Side-chain replacements in a minibinder against an Apea-like HEPN domain

The target is an Apea-like HEPN domain-containing protein from Cyanophyceae: MNLKSYHLRVCDNLKSIINESHTQLDLGKYHVFSSDLLQWSNILKSQGTEMKVLENVAYELQFSVFLISSGLYRQAFASLRLVLELALSGILFSSDEFYFRKWKQGLADISWQKITDKDTGIFSITWFKAFCNSEPEQKDREDIEAIAELAKETYRKLSGYVHGGNYTWETKDSHIVFNQTQFDLWKSLSDNTSRIILYSLLVRFSQDLSSENLSKVEDCLTNIIDDIKITRVILGRPL

The starting binder has 77 residues: MTKRERLRRLARRLARELLRHGFDNYDYMEKKLKEIAKELGDDDFPEFFEEFLEEYEKYLDSFFSAFGLDGDFDDFR

Folding the sequences together gives this model.
């Protein structure tokens, strides 16, 4: 078997796993979120070039869905980690032009610590006050803290697949086969990721969006974060 | 909410739902379009349908261009 034939044979195995994956839960909802991110990128065009990164985030999510359906689980988690990091970095960049320009020039890296900084990060009370023009009540602070904790926990779990955690020693389980546990874990982390990103977009941009533009993303807000009560405070109305 | 805004919301919702059910589920699409045509009537359905086509083609273009499948997009029209 030559190298070309070997790679084509690998593709046949991926097709078999894709068929098994699609007998499971609806993967279509994760594709829908990718198009939701493109809609957000479109309505935010006037806010600056930083939010064009959401186009790259949407592409990366589509890639992650393909990887999980193909049984390339480690790669799917690594891709999903980039979805989270890049989306939240774009939101941070929207308020920090100097950091954005350094990052574009290769002079700075994405920094999870900077994104999640207690005092200045995108989940801080200071950030919320700055962009929502209101002091959160104690019950609303609990929602902010819960999202911040969800982001930290989700990022920690995804990082185990990027930084060569102990699973990299288990080479026998690196064969491409359908794995229900990994598939279900990815779905859980992807759901967390979408909630974190949408919350963060809403906090940063809701005061800057017209009613017309906000209506274009209303379905994703309703489907994904309607149960987060602080969204009523941010919007000034229930969804 | 204006009538125009309501029709646009319905169009986006249908386009979004079709992505979830696959790109070539024409029986599902036809079923949903018939239901909406009955609800809206002859006066409103043409404006809805124009908005729906615009949204749906935008979503298809996005998905197919992401993986270099732009030629296959024309097969779904």
């Amino acid at each position: 078997m030559n190298l070309k034939s070997y790679h084509l044979r690998v593709c046949d195995n991926l097709k078999s796993i894709i068929n098994e994956s699609h007998t499971q839960l609806d993967l279509g909802k994760y594709h829908v979120f990718s198009s939701d991110l493109l809609q957000w990128s479109n309505i935010l065009k006037s806010q600056g070039t930083e939010m064009k990164v959401l186009e790259n985030v949407a592409y990366e999510l589509q890639f992650s869905v393909f990887l999980i359906s193909s049984g390339l689980y480690r790669q799917a988690f690594a891709s999903l980690r980039l979805v989270l990091e890049l989306a939240l970095s774009g939101i941070l960049f929207s308020s920090d032009e100097f950091y954005f320009r350094k990052w574009k020039q290769g002079l700075a890296d994405i920094s999870w610590q900077k994104i999640t900084d207690k005092d200045t990060g995108i989940f801080s009370i200071t950030w919320f006050k700055a962009f929502c023009n209101s002091e959160p009540e104690q019950k609303d602070r609990e929602d902010i803290e819960a999202i911040a904790e969800l982001a930290k926990e989700t990022y920690r779990k995804l990082s185990g697949y990027v930084h060569g955690g102990n699973y990299t020693w288990e080479t026998k389980d690196s064969h491409i086969v359908f794995n229900q546990t990994q598939f279900d874990l990815w779905k859980s982390l992807s759901d967390n990721t979408s909630r974190i990103i949408l919350y963060s977009l809403l906090v940063r941009f809701s005061q800057d969006l017209s009613s017309e533009n906000l209506s274009k993303v209303e379905d994703c807000l309703t489907n994904i974060i309607d149960d987060i009560k602080i969204t009523r405070v941010i919007l000034g109305r229930p969804l | 909410m204006t009538k125009r805004e309501r029709l646009r919301r319905l169009a986006r919702r249908l386009a979004r739902e079709l992505l979830r059910h696959g790109f070539d589920n024409y029986d599902y699409m036809e079923k949903k379009l018939k239901e909406i045509a009955k609800e809206l009537g002859d006066d409103d359905f043409p404006e809805f349908f124009e908005e729906f086509l615009e949204e749906y083609e935008k979503y298809l273009d996005s998905f197919f261009s992401a993986f270099g499948l732009d030629g296959d997009f024309d097969d779904f029209r």

The site is mostly helical. The binder's first helix presents arginines to acidic target residues, including Asp36, Glu218 and Asp219, while its third helix lies against the target's His31, Ser35, Tyr59, Gln62, Phe63 and Phe66. Every structure and every verdict on binding here comes from computation, not measurement. Each variant is built on, and compared with, the best design so far, called the reference.

We first look at tyrosine in place of the binder's Phe63, and the prediction is enhanced binding. Phenylalanine rests against the target's His31 and Gln62. Tyrosine lies against target His31 and Val32 and makes backbone-involving hydrogen bonds with His31 and Ser35, so a ring with a polar tip seems to suit this partly polar patch. Binder Ser62 and Ser65 also gain hydrogen bonds to target Gln62. This variant becomes the reference.

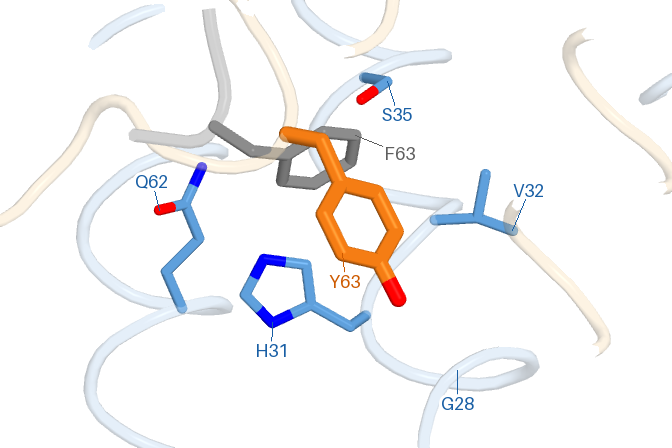
Tyrosine in place of binder Phe63, with the old side chain gray, the new one orange, and target residues, including His31, Val32 and Ser35, blue. In every panel, a dashed line is a polar contact in that particular model; a bond that most other predictions lack is treated as absent in the text.

With methionine in place of Arg16 and serine in place of Phe64, the complex is expected to form far less readily. Arg16 reaches among the target's Val32, Asp219 and Cys220, forming a salt bridge with Asp36 and a hydrogen bond with Asn223; Phe64 only grazes target Gln62. No reliable bound arrangement emerges. Methionine cannot reproduce those polar contacts, a plausible cause, though the serine may contribute.

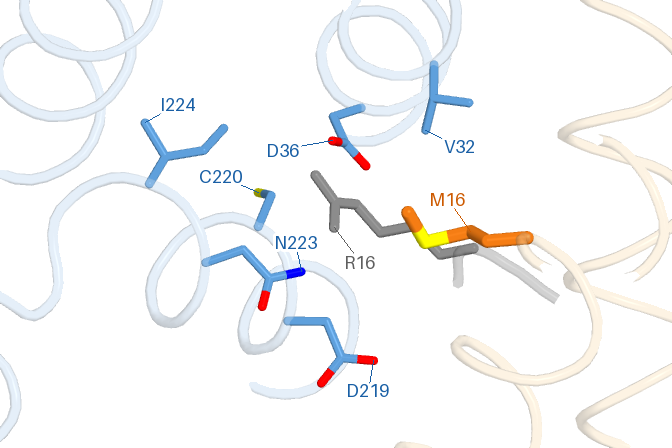
Methionine in place of binder Arg16, near target Val32, Asp36, Asp219 and Asn223.

I read aspartate in place of Arg12, with histidine in place of Arg13, as a large predicted loss for binding. In the reference, Arg12 leans on target Lys216 and Arg13 pairs with target Asp219. The variant cannot be placed with confidence, but trading two positive charges for a negative one probably works against this acidic surface.

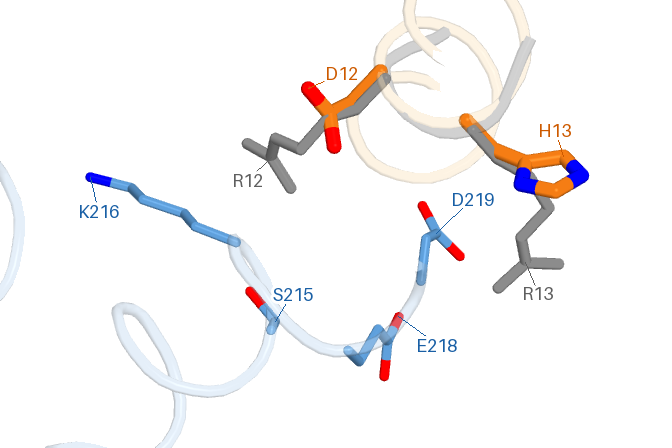
Aspartate and histidine in place of binder Arg12 and Arg13, overlaid on the reference pose beside target Lys216, Glu218 and Asp219.

Aspartate in place of Ser62 and glutamate in place of Tyr63 give what is expected to be a far poorer binder than the reference. Ser62 hydrogen-bonds to target Ser35 and Gln62, while Tyr63 covers target His31 and Val32. The new contacts are too uncertain to describe. Losing the ring's nonpolar surface while adding adjacent negative charges may be costly.

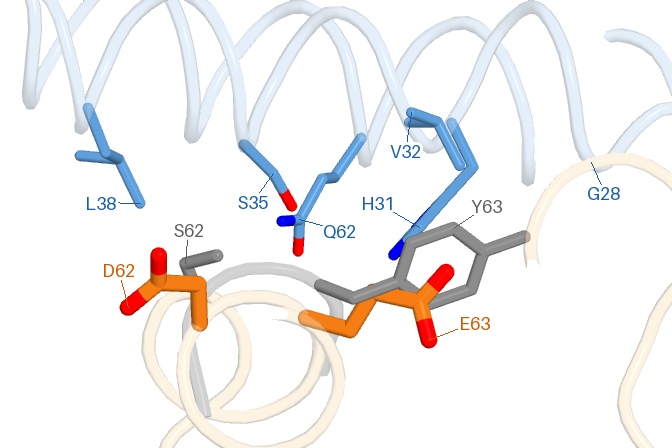
Aspartate and glutamate in place of binder Ser62 and Tyr63, near target His31, Ser35 and Leu38.

Next come asparagine in place of Arg13 and arginine in place of Leu19, and the predicted call is sharply reduced binding. Asparagine cannot keep the salt bridge to target Asp219, and arginine puts a long, charged chain where leucine just brushes target Gly28 and Val32. Either could matter, and there is no dependable pose to consult.

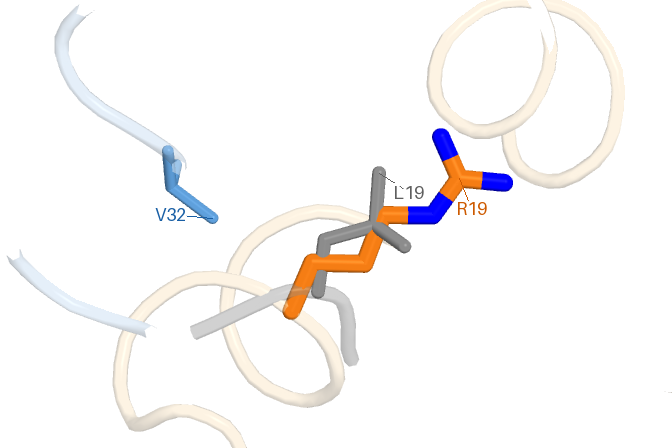
Arginine in place of binder Leu19, beside target Val32.

With asparagine in place of Arg13 alone, the complex is predicted to form less readily. The short, neutral side chain hardly reaches target Asp219. Binder Arg12 takes up a salt bridge with that aspartate, apparently without making up the difference. The milder loss suggests that Arg19 adds to the damage in the previous variant.

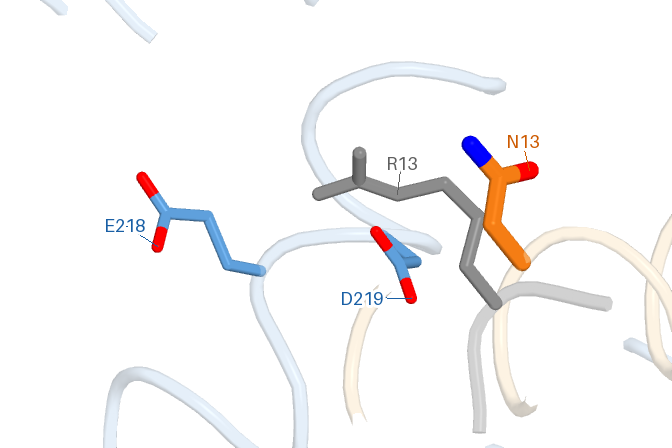
Asparagine in place of binder Arg13, near target Glu218 and Asp219.

Taken together, methionine in place of Arg12, isoleucine in place of Leu19, leucine in place of Phe64 and glutamine in place of Ala66 amount to a large computed loss. Arg12 ordinarily meets target Lys216, Leu19 and Phe64 make only glancing contact, and Ala66 sits against target Tyr59 and Gln62. Glutamine might crowd that spot, but without a trustworthy pose the cause stays open.

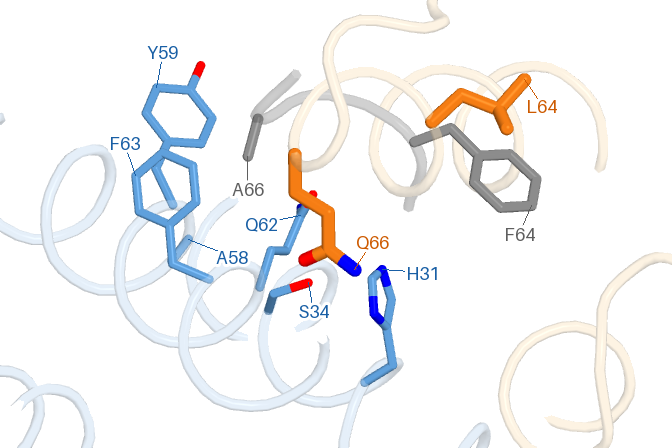
Glutamine and leucine in place of binder Ala66 and Phe64, overlaid on the reference pose near target His31, Tyr59 and Gln62.

Leucine in place of Phe64, by itself, is modelled as a poorer binder than the reference. Phenylalanine merely skims target Gln62, and leucine makes no lasting contact, so direct contacts explain little. Binder Tyr63 loses its hydrogen bond to target His31, and binder Ser62 its packing against target Ser35, hinting that Phe64 helps position its neighbours.

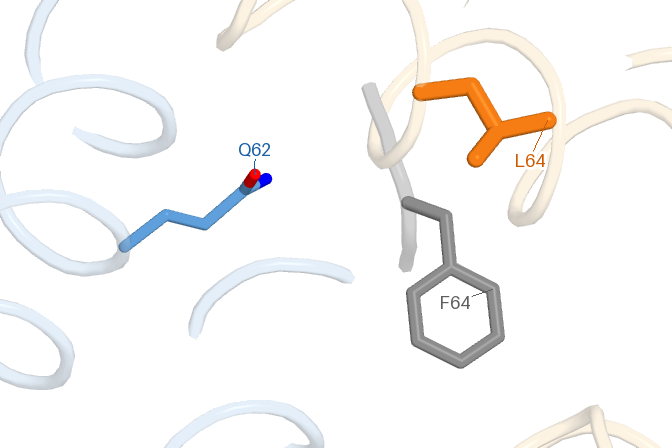
Leucine in place of binder Phe64, beside target Gln62.

We turn to glutamine in place of Arg9, histidine in place of binder Tyr59, threonine in place of Ser65 and valine in place of Ala66; the prediction is greatly reduced binding. The original residues contact the target at Glu218, Ser35, Gln62 and Tyr59, respectively, and the variant finds no convincing pose. Removing Arg9's salt bridge may hurt, as may adding two beta-branched residues, which helices tend to disfavor.

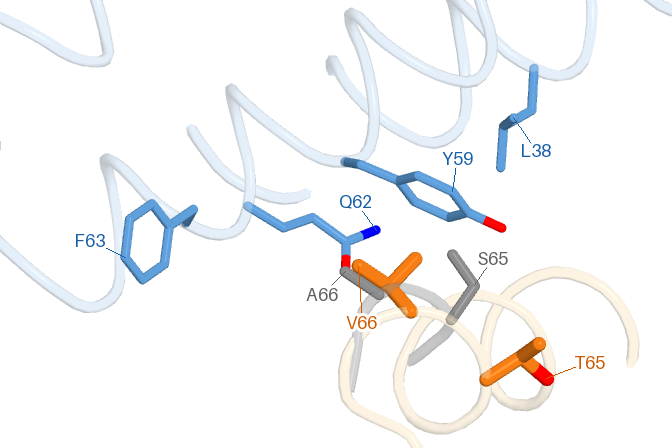
Valine and threonine in place of binder Ala66 and Ser65, near target Leu38, Tyr59 and Gln62.

With leucine in place of Arg9, valine in place of Ser62, serine in place of Tyr63 and tyrosine in place of Ala66, the modelled complex forms less readily. Leu9 touches target Glu218 without the salt bridge, and Val62 retains only the contact with target Leu38. Ser63 leaves target His31 and Val32 for a hydrogen bond to Gln62, while Tyr66 keeps only target Tyr59. The whole pose shifts, perhaps reflecting both lost polar anchors and added bulk.

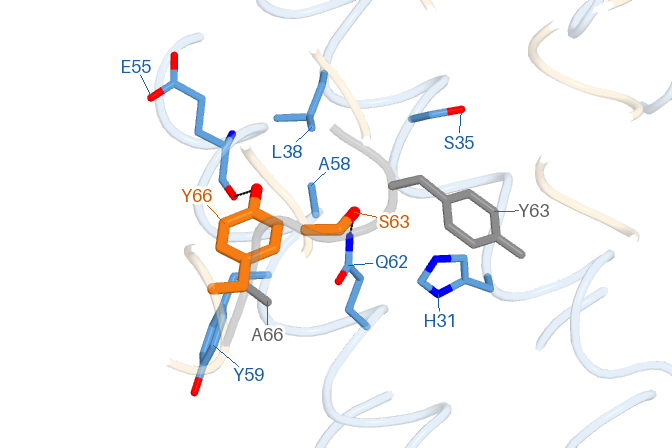
Tyrosine and serine in place of binder Ala66 and Tyr63, near target His31, Tyr59 and Gln62.

I count glutamate in place of Arg20, with leucine in place of Phe23, as a predicted gain for binding. Position 20 keeps its packing and backbone hydrogen bond with target Lys29 but lets go of target Val32 and Asn223. Position 23, in a loop, has no persistent target contact before or after. An acid may be a better neighbour for lysine, although no salt bridge appears and neither replacement is tested alone. Both enter the reference alongside Tyr63.

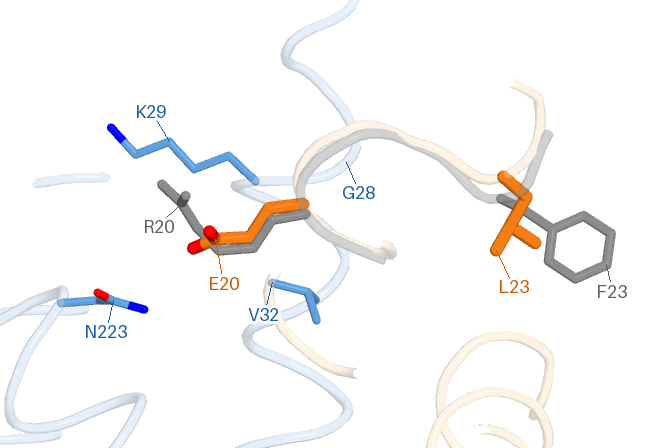
Glutamate and leucine in place of binder Arg20 and Phe23, with target Lys29, Val32 and Asn223.

Phenylalanine in place of Ala66 is expected to make a poorer binder than this new reference. The ring adds contacts with target Leu38 and Ala58 to those with Tyr59 and Gln62. However, binder positions 65 and 66 each lose a hydrogen bond to target Gln62, suggesting that bulk here disturbs a close polar fit.

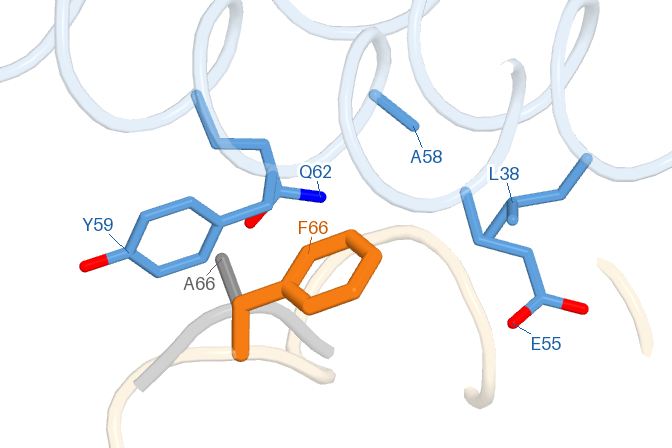
Phenylalanine in place of binder Ala66, among target Leu38, Ala58, Tyr59 and Gln62.

Now consider glutamine in place of Glu5, threonine in place of Arg12, arginine in place of Glu20 and tryptophan in place of Tyr63. The predicted call is much weaker binding. Gln5 gains contact with target Ser211 and Ser215, and Trp63 keeps tyrosine's partners. Thr12, though, loses the hydrogen bond to target Ser215, and Arg20 the backbone bond to target Lys29. These losses may contribute, but do not clearly account for so large a drop.

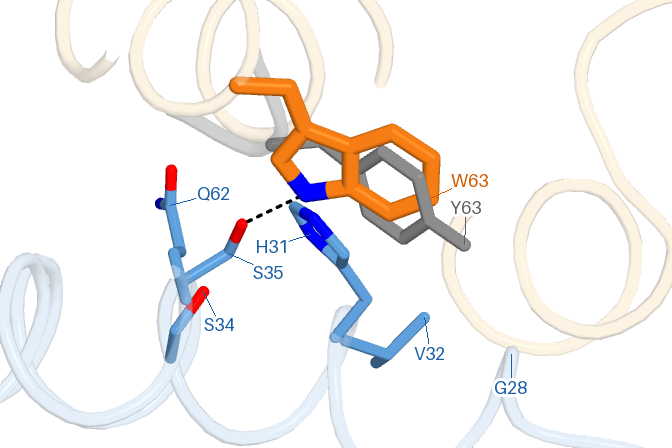
Tryptophan in place of binder Tyr63, near target His31, Val32 and Ser35.

With serine in place of Arg13, histidine in place of Ser62, isoleucine in place of Tyr63 and methionine in place of Ala66, the complex is predicted to form less readily. Ser13 loses the salt bridge to target Asp219, while His62 preserves the hydrogen bond to target Ser35. Ile63 stays against target His31 and exchanges tyrosine's hydrogen bonds for a backbone one with Gln62. Met66 touches more surface but loses its position's hydrogen bond to target Gln62. The earlier single replacements make positions 13 and 66 the likelier causes.

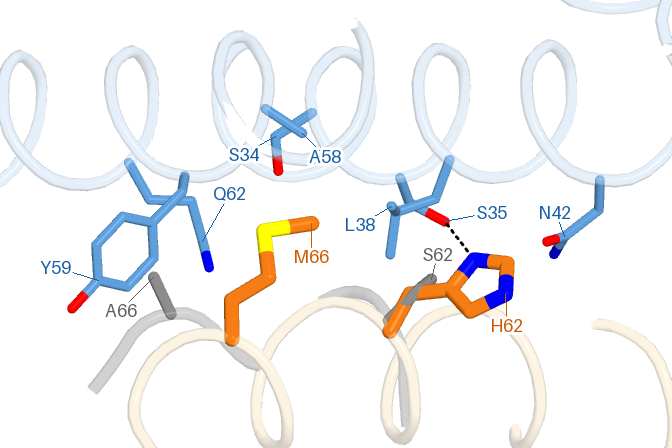
Methionine and histidine in place of binder Ala66 and Ser62, near target Ser35, Leu38, Tyr59 and Gln62.

As I see it, arginine in place of Lys58, lysine in place of binder Tyr59, aspartate in place of Ser62 and isoleucine in place of Tyr63 are a predicted gain. Arg58 reaches target Gln39, where lysine had no steady partner. Lys59 still lies against target Ser35 and adds salt bridges to Asp36 and Asp219. Asp62 maintains contact with target Ser35 and Leu38, and Ile63 again meets target His31 and Gln62. The new salt bridges are an attractive explanation, though no variant isolates them. Asp62 and Ile63 each appeared in a losing variant, which shows why a group's result cannot be assigned to every member. All four are kept.

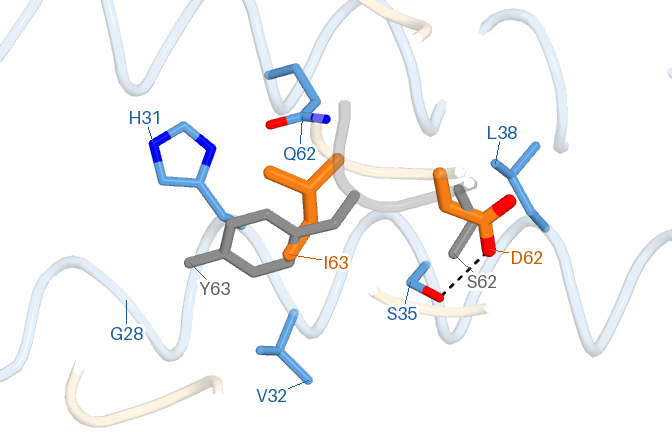
Isoleucine and aspartate in place of binder Tyr63 and Ser62, near target His31, Ser35, Leu38 and Gln62.

This variant is the best overall, with a confidently modelled interface and far better predicted binding than the start. It carries Glu20, Leu23, Arg58, Lys59, Asp62 and Ile63: MTKRERLRRLARRLARELLEHGLDNYDYMEKKLKEIAKELGDDDFPEFFEEFLEEYERKLDDIFSAFGLDGDFDDFR

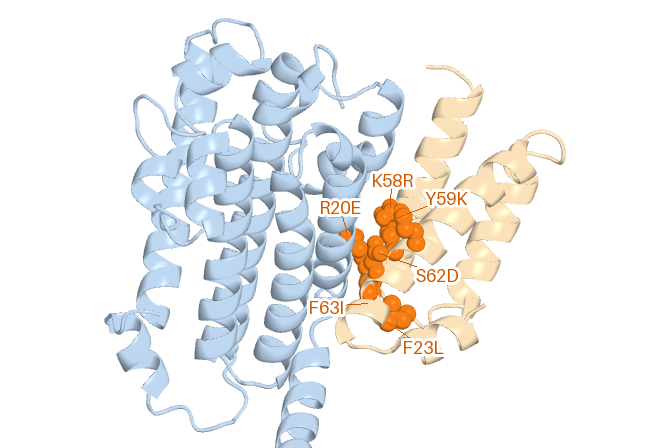
The final complex, with the target pale blue, the binder pale orange, and side chains that differ from the start as orange spheres.

The predictions favor long, positive side chains facing the target's Asp36, Glu218 and Asp219. Binder Arg9, Arg13, Arg16 and Lys59 supply them, with Arg13 pairing with Glu218 in the final model, and Arg12 holds the backbone of target Ser215. The charge preference appears local, since glutamate is accommodated at binder position 20, beside target Lys29.

On the binder's third helix, the predictions favor a hydrogen-bonding side chain at 62 for target Ser35, substantial nonpolar surface at 63 for target His31, and a small alanine at 66. Binder Phe67, never varied, covers target Phe63 and Phe66. Single replacements argue against a short, neutral residue at 13, a bulky ring at 66 and leucine at 64. Combined replacements caution, less directly, against removing the binder's Arg9, Arg12 or Arg16, or placing acids at both 62 and 63.